# Mutating a minibinder against a carboxymuconolactone decarboxylase-like protein

The target was a carboxymuconolactone decarboxylase-like domain-containing protein from Actinomycetota.

Target sequence: MGTGHQRLDVNGVDREAYHAVLGMERYLAKSGLDPKLHELIKIRASQINGCAFCLDMHNRDARKAGEDQRRLDVLSAWREAPDLFTDPERAAVALTEAVTRIADEGVPDSVWSDVTAHFDEGGIVHLLMAIATINVWNRLAIATHQHLPDLPAPS

Starting binder: LKGMSPEQKEVYRSYRAMQIGFYYGDLERRSYEKMRALGLSKAQIAEVIDRALDWFISAMDNEFDRLIEMSEDEVVSLIENKLEELVREVMQ

All structures and binding effects here were computed rather than measured, so read them as predictions.

## p.Asp50Ser + p.Glu72Ala

In the starting binder, Asp50 on helix 2 formed salt bridges with target Arg26 and Lys30, while Glu72 on helix 3 paired with target Arg60. The double mutant was inferior by the score, and the starting design remained the current lead. The model could not place the mutant reliably. Lost charge pairing was a plausible cause, but this comparison could not separate the two mutations.

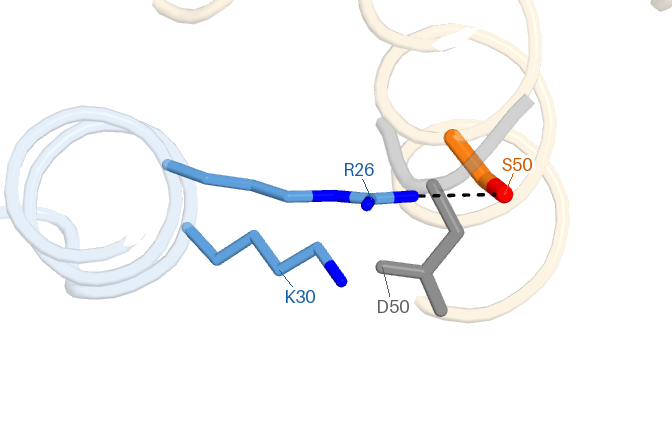
Binder p.Asp50Ser beside target Arg26 and Lys30, with the old side chain gray, the new one orange and target residues blue. In every panel, a dashed line is a polar contact in that particular model; some don't hold up in repeat predictions, and the text doesn't count them.

## p.Glu33Leu

Binder Glu33, on helix 1, rested against target Pro35, near the like charge of target Asp34. Leucine left the score essentially unchanged and was not kept. It still touched Pro35, while binder Tyr32 lost contact with target Lys30. Any relief of repulsion was apparently small or offset.

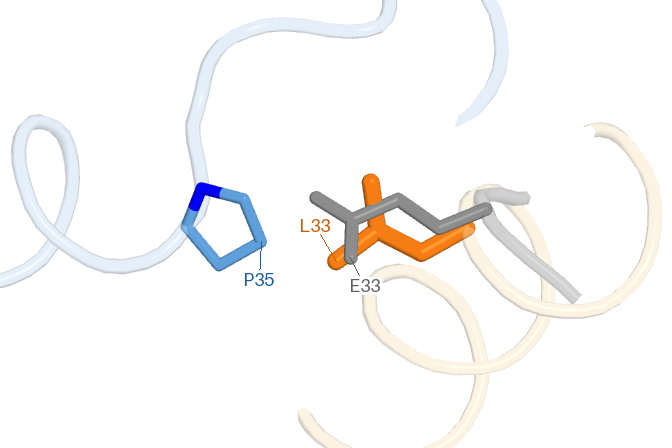
Binder p.Glu33Leu with target Pro35.

## p.Asp50Trp

This mutation put a bulky aromatic in place of the binder aspartate that bridged target Arg26 and Lys30. It was computed to be unfavorable and was dropped. No trustworthy pose emerged, but the result suggested that this basic patch preferred an acidic partner, which neither tryptophan nor serine could supply.

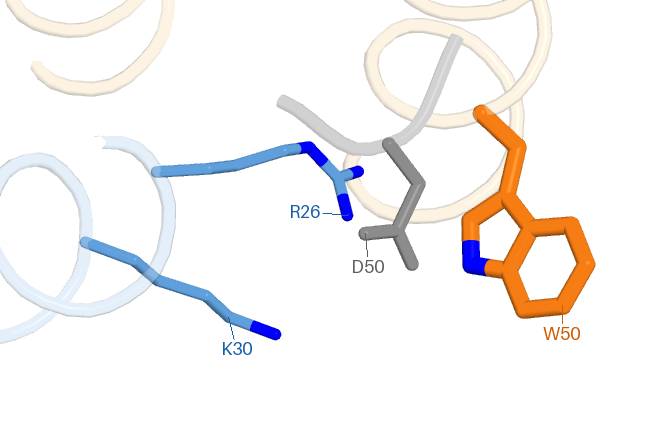
Binder p.Asp50Trp with target Arg26 and Lys30.

## p.Ile49Val

On binder helix 2, Ile49 lay against target Ala29 and Lys30. The valine mutant scored level with the current lead, which stayed in place. Val49 held both contacts, although binder Arg29 lost its salt bridge to target Glu25. A slightly smaller hydrophobic side chain seemed sufficient.

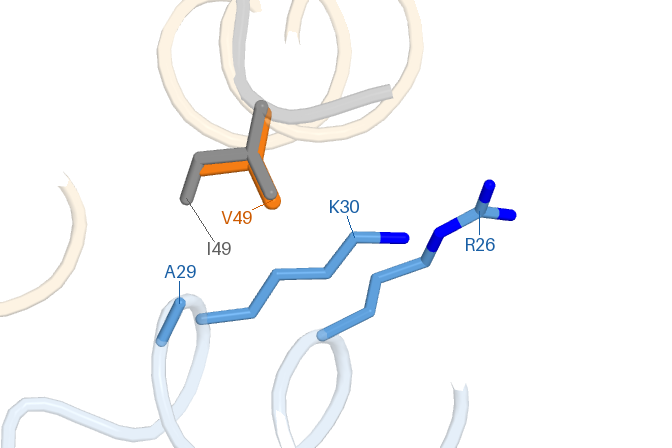
Binder p.Ile49Val near target Arg26, Ala29 and Lys30.

## p.Leu53Lys

Binder Leu53, on helix 2, nestled against target Leu22 and Arg26. With lysine there, the design was less likely to bind, by the model, and was set aside. Its placement was uncertain. A positive charge next to target Arg26 probably introduced repulsion.

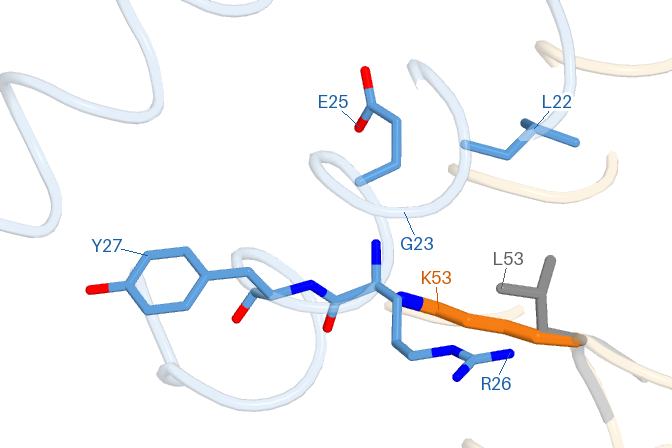
Binder p.Leu53Lys, overlaid on the earlier design's pose, with target Leu22, Gly23, Glu25, Arg26 and Tyr27.

## p.Tyr32Gln + p.Asp54Pro

Tyr32 on binder helix 1 touched target Lys30 and Gly32, and Asp54 on helix 2 formed a salt bridge with target Arg26. The pair made no clear difference to the score and was not adopted. Gln32 hydrogen-bonded to the backbone of target Ala29, while Pro54 had no consistent partner. Binder Tyr15 gained a hydrogen bond to target Asp56, and binder Arg29 reached target Pro35. These gains may have balanced the lost bridge.

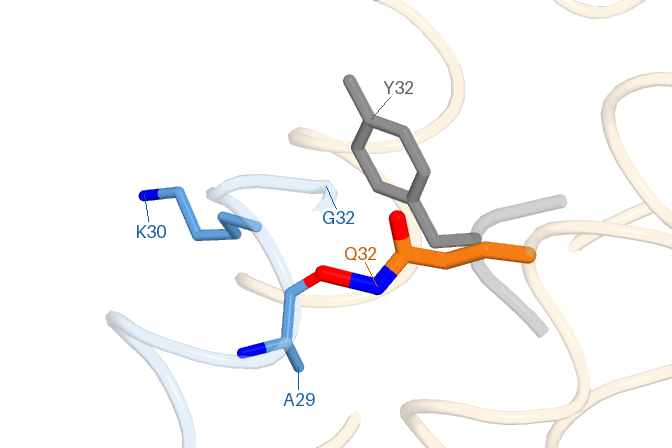
Binder p.Tyr32Gln with target Ala29, Lys30 and Gly32.

## p.Glu7Arg + p.Phe22Gln

On binder helix 1, Glu7 hydrogen-bonded to target His5, and Phe22 sat among target Phe53, Met57, His58 and Trp137. The mutant roughly tied with the current lead and did not replace it.

Arg7 bonded to the backbone of target Gln6. Gln22 still touched target Met57 and Trp137 and hydrogen-bonded to His58. Binder Met18 and Tyr23 gained contacts, while binder Arg29 and Asp54 lost salt bridges to target Glu25 and Arg26, respectively. The new interactions may have compensated for the missing ring.

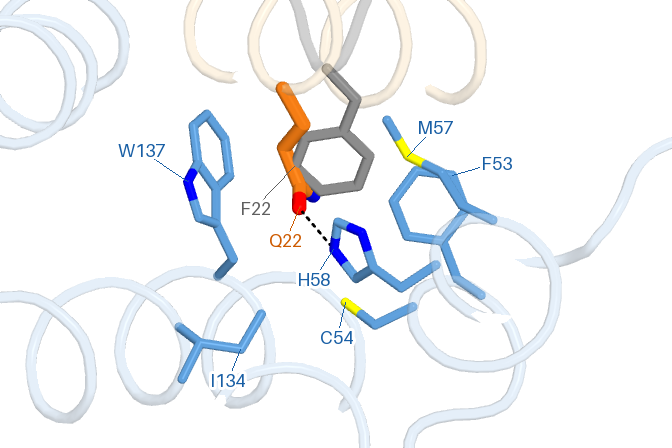
Binder p.Phe22Gln among target Phe53, Cys54, Met57, His58, Ile134 and Trp137.

## p.Ile49Thr

Threonine replaced the binder isoleucine that leaned on target Ala29 and Lys30. By the score, this mutant was inferior, so Ile49 stayed. The model gave no dependable pose. Since threonine is about the size of the tolerated valine, its polar hydroxyl was the likelier problem.

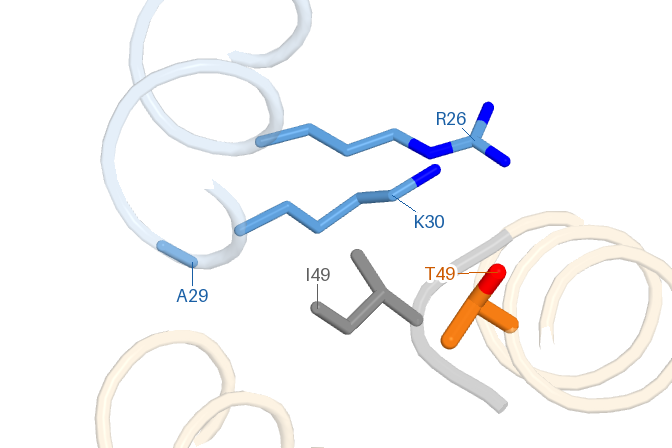
Binder p.Ile49Thr near target Arg26, Ala29 and Lys30.

## p.Met60Tyr

Met60, on binder helix 2, made a backbone hydrogen bond with target Arg15. Tyrosine was computed to be about neutral and was not retained. It preserved that bond, added one to target Asn11, and lay against Asn11 and Tyr18. Binder Met18 also reached target Tyr18. However, binder Ser14 lost contact with target Asp9 and binder Arg29 with target Glu25, perhaps cancelling the gains.

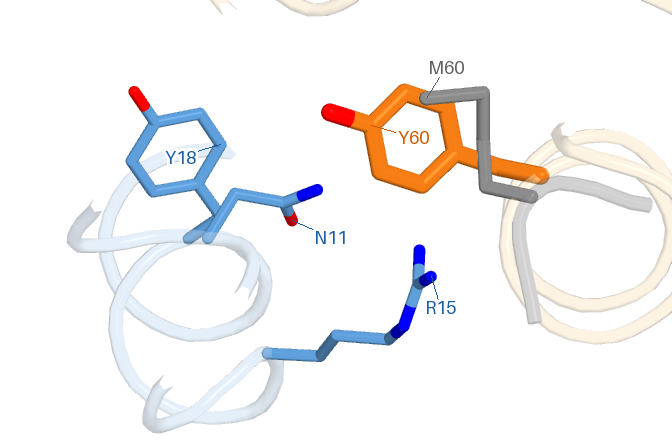
Binder p.Met60Tyr with target Asn11, Arg15 and Tyr18.

## p.Glu72Pro

Here binder Glu72, the helix 3 partner of target Arg60, was mutated alone. The score hardly moved, and the current lead stood. Pro72 made no lasting target contact, so the salt bridge looked dispensable. That pointed toward position 50 as the source of the earlier double mutant's penalty.

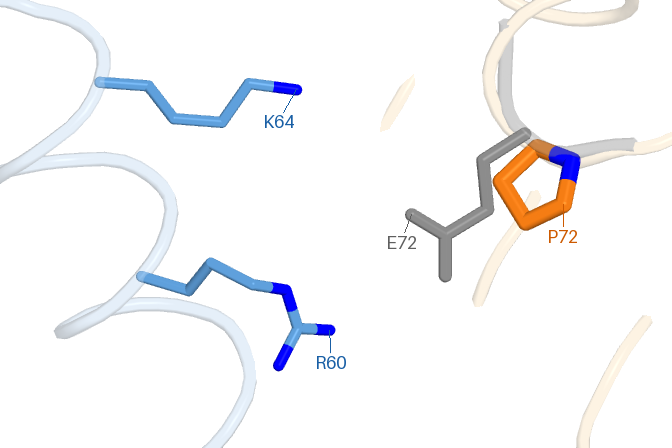
Binder p.Glu72Pro with target Arg60 and Lys64.

## p.Tyr23Pro

Binder Tyr23, on helix 1, only grazed target Met57 and Arg60. The proline mutant was comparable by the score and was not carried forward. Its pose was unreliable, however, and proline tends to disrupt helices, so the tie was weak evidence of tolerance.

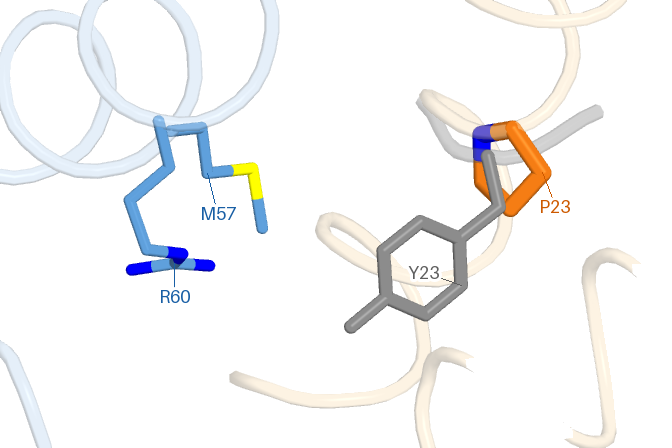
Binder p.Tyr23Pro with target Met57 and Arg60.

## p.Ala17Ser + p.Ile57His

Ala17 on binder helix 1 had a backbone hydrogen bond with target Tyr18, and Ile57 on helix 2 rested on target His19. Together the mutations were computed to be unfavorable, and both were discarded. The complex could not be modeled with confidence. Added polarity may have disturbed packing, but neither mutation could be blamed individually.

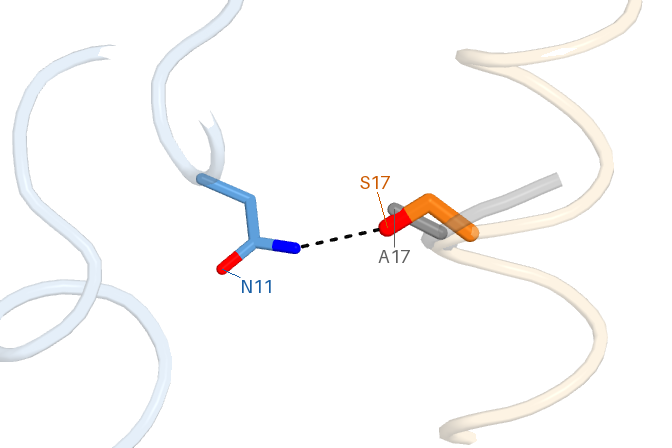
Binder p.Ala17Ser near target Asn11.

## p.Leu53His

Histidine took the place of binder Leu53, which contacted target Leu22 and Arg26. This mutant was far superior by the score and became the current lead. His53 touched the same residues, so the contacts did not explain the large gain. Possibly its flat, mostly neutral ring suited a site shared by leucine and arginine, without the full positive charge of lysine.

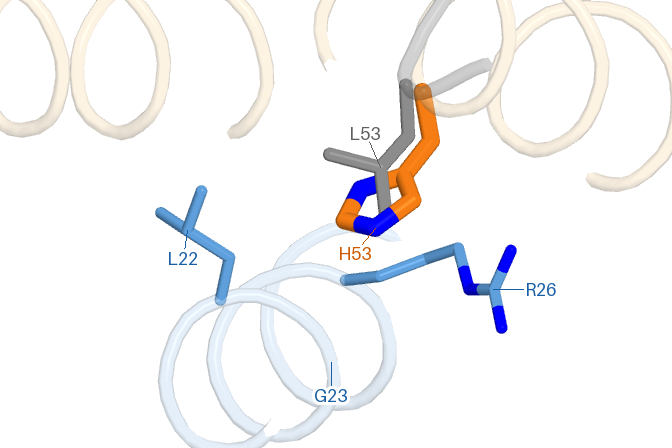
Binder p.Leu53His with target Leu22, Gly23 and Arg26.

## p.Gly21Ser

Gly21, on binder helix 1, made only glancing contact with target Tyr18. Serine made the design much more likely to bind, by the model, and joined His53 in the current lead.

Ser21 itself merely brushed target Tyr18, Leu22 and Trp137. Elsewhere, binder Val11 reached target His147, binder Met18 reached target Ala141, and binder Tyr15 traded contact with target Phe53 for a backbone hydrogen bond with Gln146. Binder Ala17 lost its bond to target Tyr18, and binder Arg29 its bridge to target Glu25. Replacing flexible glycine may have steadied or reseated the helix.

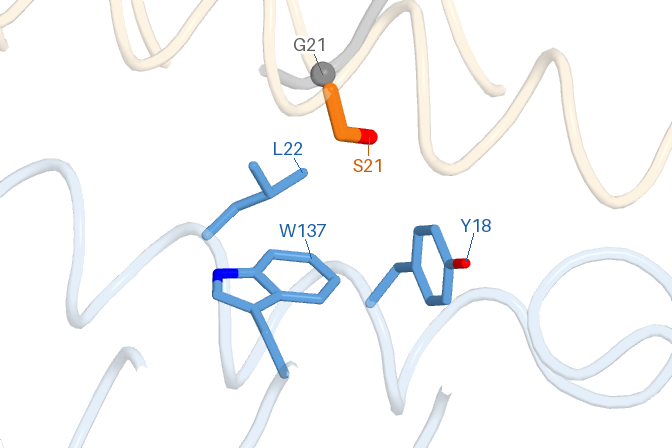
Binder p.Gly21Ser near target Tyr18, Leu22 and Trp137.

## p.Tyr15Met

In the current lead, Tyr15 on helix 1 lay against target Pro149 and had a backbone hydrogen bond with target Gln146. The mutation was computed to be favorable and was kept. Met15 retained only the Pro149 contact, but binder Gln8, Glu10 and Val11 gained contacts with target Ala153, Asp9 and Gln6, respectively. A slimmer, flexible side chain perhaps let this end of the helix settle against the target's loops.

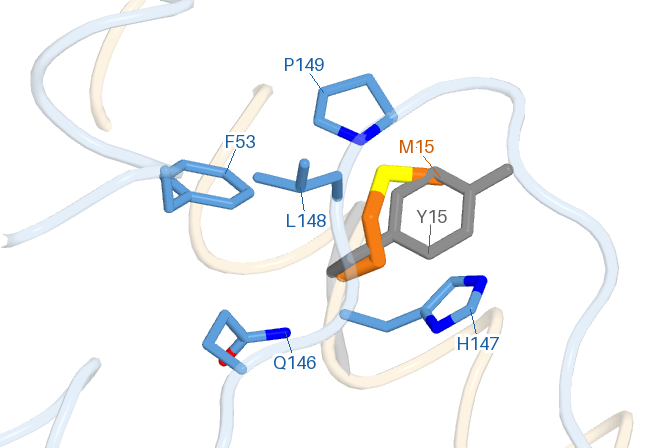
Binder p.Tyr15Met with target Phe53, Gln146, His147, Leu148 and Pro149.

## p.Gly25Ala + p.Glu28Ala

Farther along binder helix 1, Gly25 had no stable target contact, and Glu28 touched target Ala29. The double mutant was superior by the score and took over as the current lead.

Ala25 now met target Glu25, while Ala28 only skimmed target Ala29. Binder Met15 and Ala17 gained packing with target His147 and Tyr18, respectively, and binder Arg29 hydrogen-bonded to target His38. Alanine's helix preference and the added methyl at position 25 were plausible contributors, though neither mutation was tested alone.

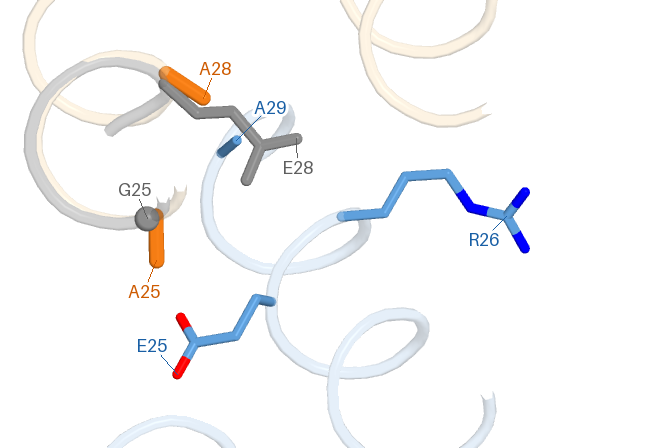
Binder p.Gly25Ala + p.Glu28Ala with target Glu25, Arg26 and Ala29.

## p.Val11Ser + p.Ala28Val

On binder helix 1, Val11 contacted target Gln6 and His147, and Ala28 was just within reach of target Ala29. The combination was computed to be roughly neutral, and neither mutation was kept. Ser11 still touched Gln6 and hydrogen-bonded to His147, while Val28 pressed against Ala29. Binder Ala46 and Glu72 gained interactions as binder Met15, Met18 and Asp50 lost some packing, which suggested an even trade.

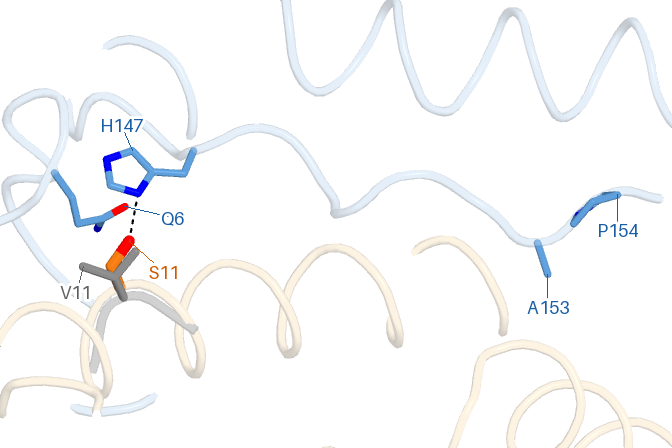
Binder p.Val11Ser with target Gln6, His147, Ala153 and Pro154.

## p.Arg29His

Binder Arg29, on helix 1, touched target Pro35, hydrogen-bonded to His38 and formed a salt bridge with Glu39, close to the like charge of target Lys42. The mutant was about as likely to bind, by the model, so arginine stayed. His29 hydrogen-bonded to target Glu25 and His38 and lay against target Leu28, Ala29 and His38. Those contacts may have made up for the lost salt bridge.

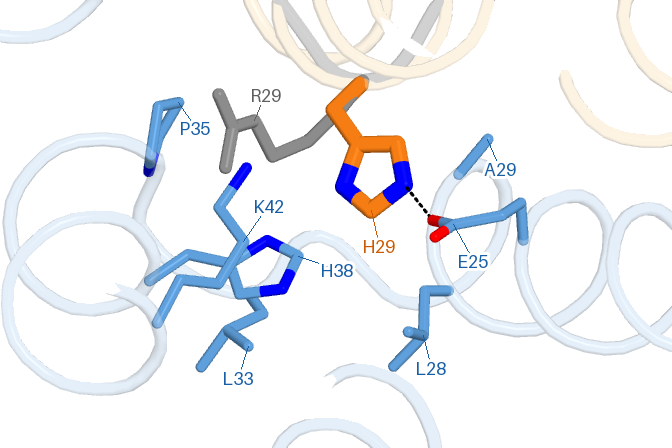
Binder p.Arg29His among target Glu25, Leu28, Ala29, Leu33, Pro35, His38 and Lys42.

## p.Tyr15Met + p.Gly21Ser + p.Gly25Ala + p.Glu28Ala + p.Leu53His

The best design overall carried these five mutations. It was far superior to the start by the score, and its interface was predicted with confidence.

Final binder: LKGMSPEQKEVYRSMRAMQISFYYADLARRSYEKMRALGLSKAQIAEVIDRAHDWFISAMDNEFDRLIEMSEDEVVSLIENKLEELVREVMQ

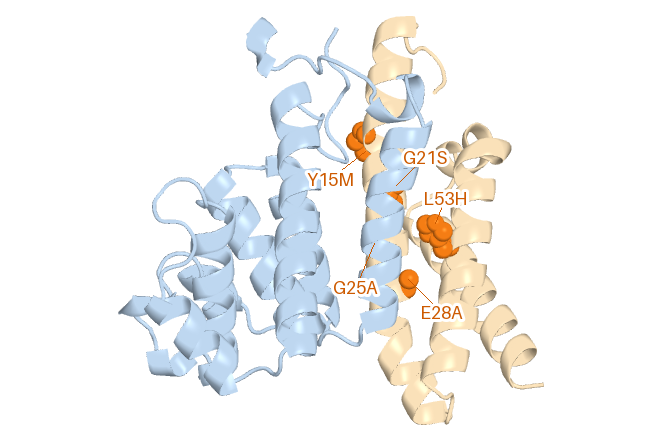
The whole final complex, with the target pale blue, the binder pale orange and side chains that differ from the start as orange spheres.

## What the predictions favored against this target

Binder helix 1 carried much of the modeled interface. Its Met18 and Phe22 covered the hydrophobic surface around target Phe53 and Trp137, although glutamine at 22 was tolerated in a double mutant. Binder Ser14 hydrogen-bonded to target Gln6 and Gln146, and binder Arg29 and Arg30 paired with target Glu39. Along this helix, the predictions favored methionine over tyrosine at 15, serine over glycine at 21, and alanines together at 25 and 28.

On binder helix 2, they favored isoleucine or valine at 49, an acidic residue at 50 facing target Lys30, and histidine at 53 against target Leu22 and Arg26. Binder Phe56 and Ile57 added hydrophobic contact with target Leu22, and binder Asp61 paired with target Arg15. The single mutations tried at binder positions 29, 33, 60 and 72 mattered little.

By the model, the binder changes to avoid were removing the charge at 50, placing polar threonine at 49, putting lysine at 53 beside target Arg26, and combining serine at 17 with histidine at 57.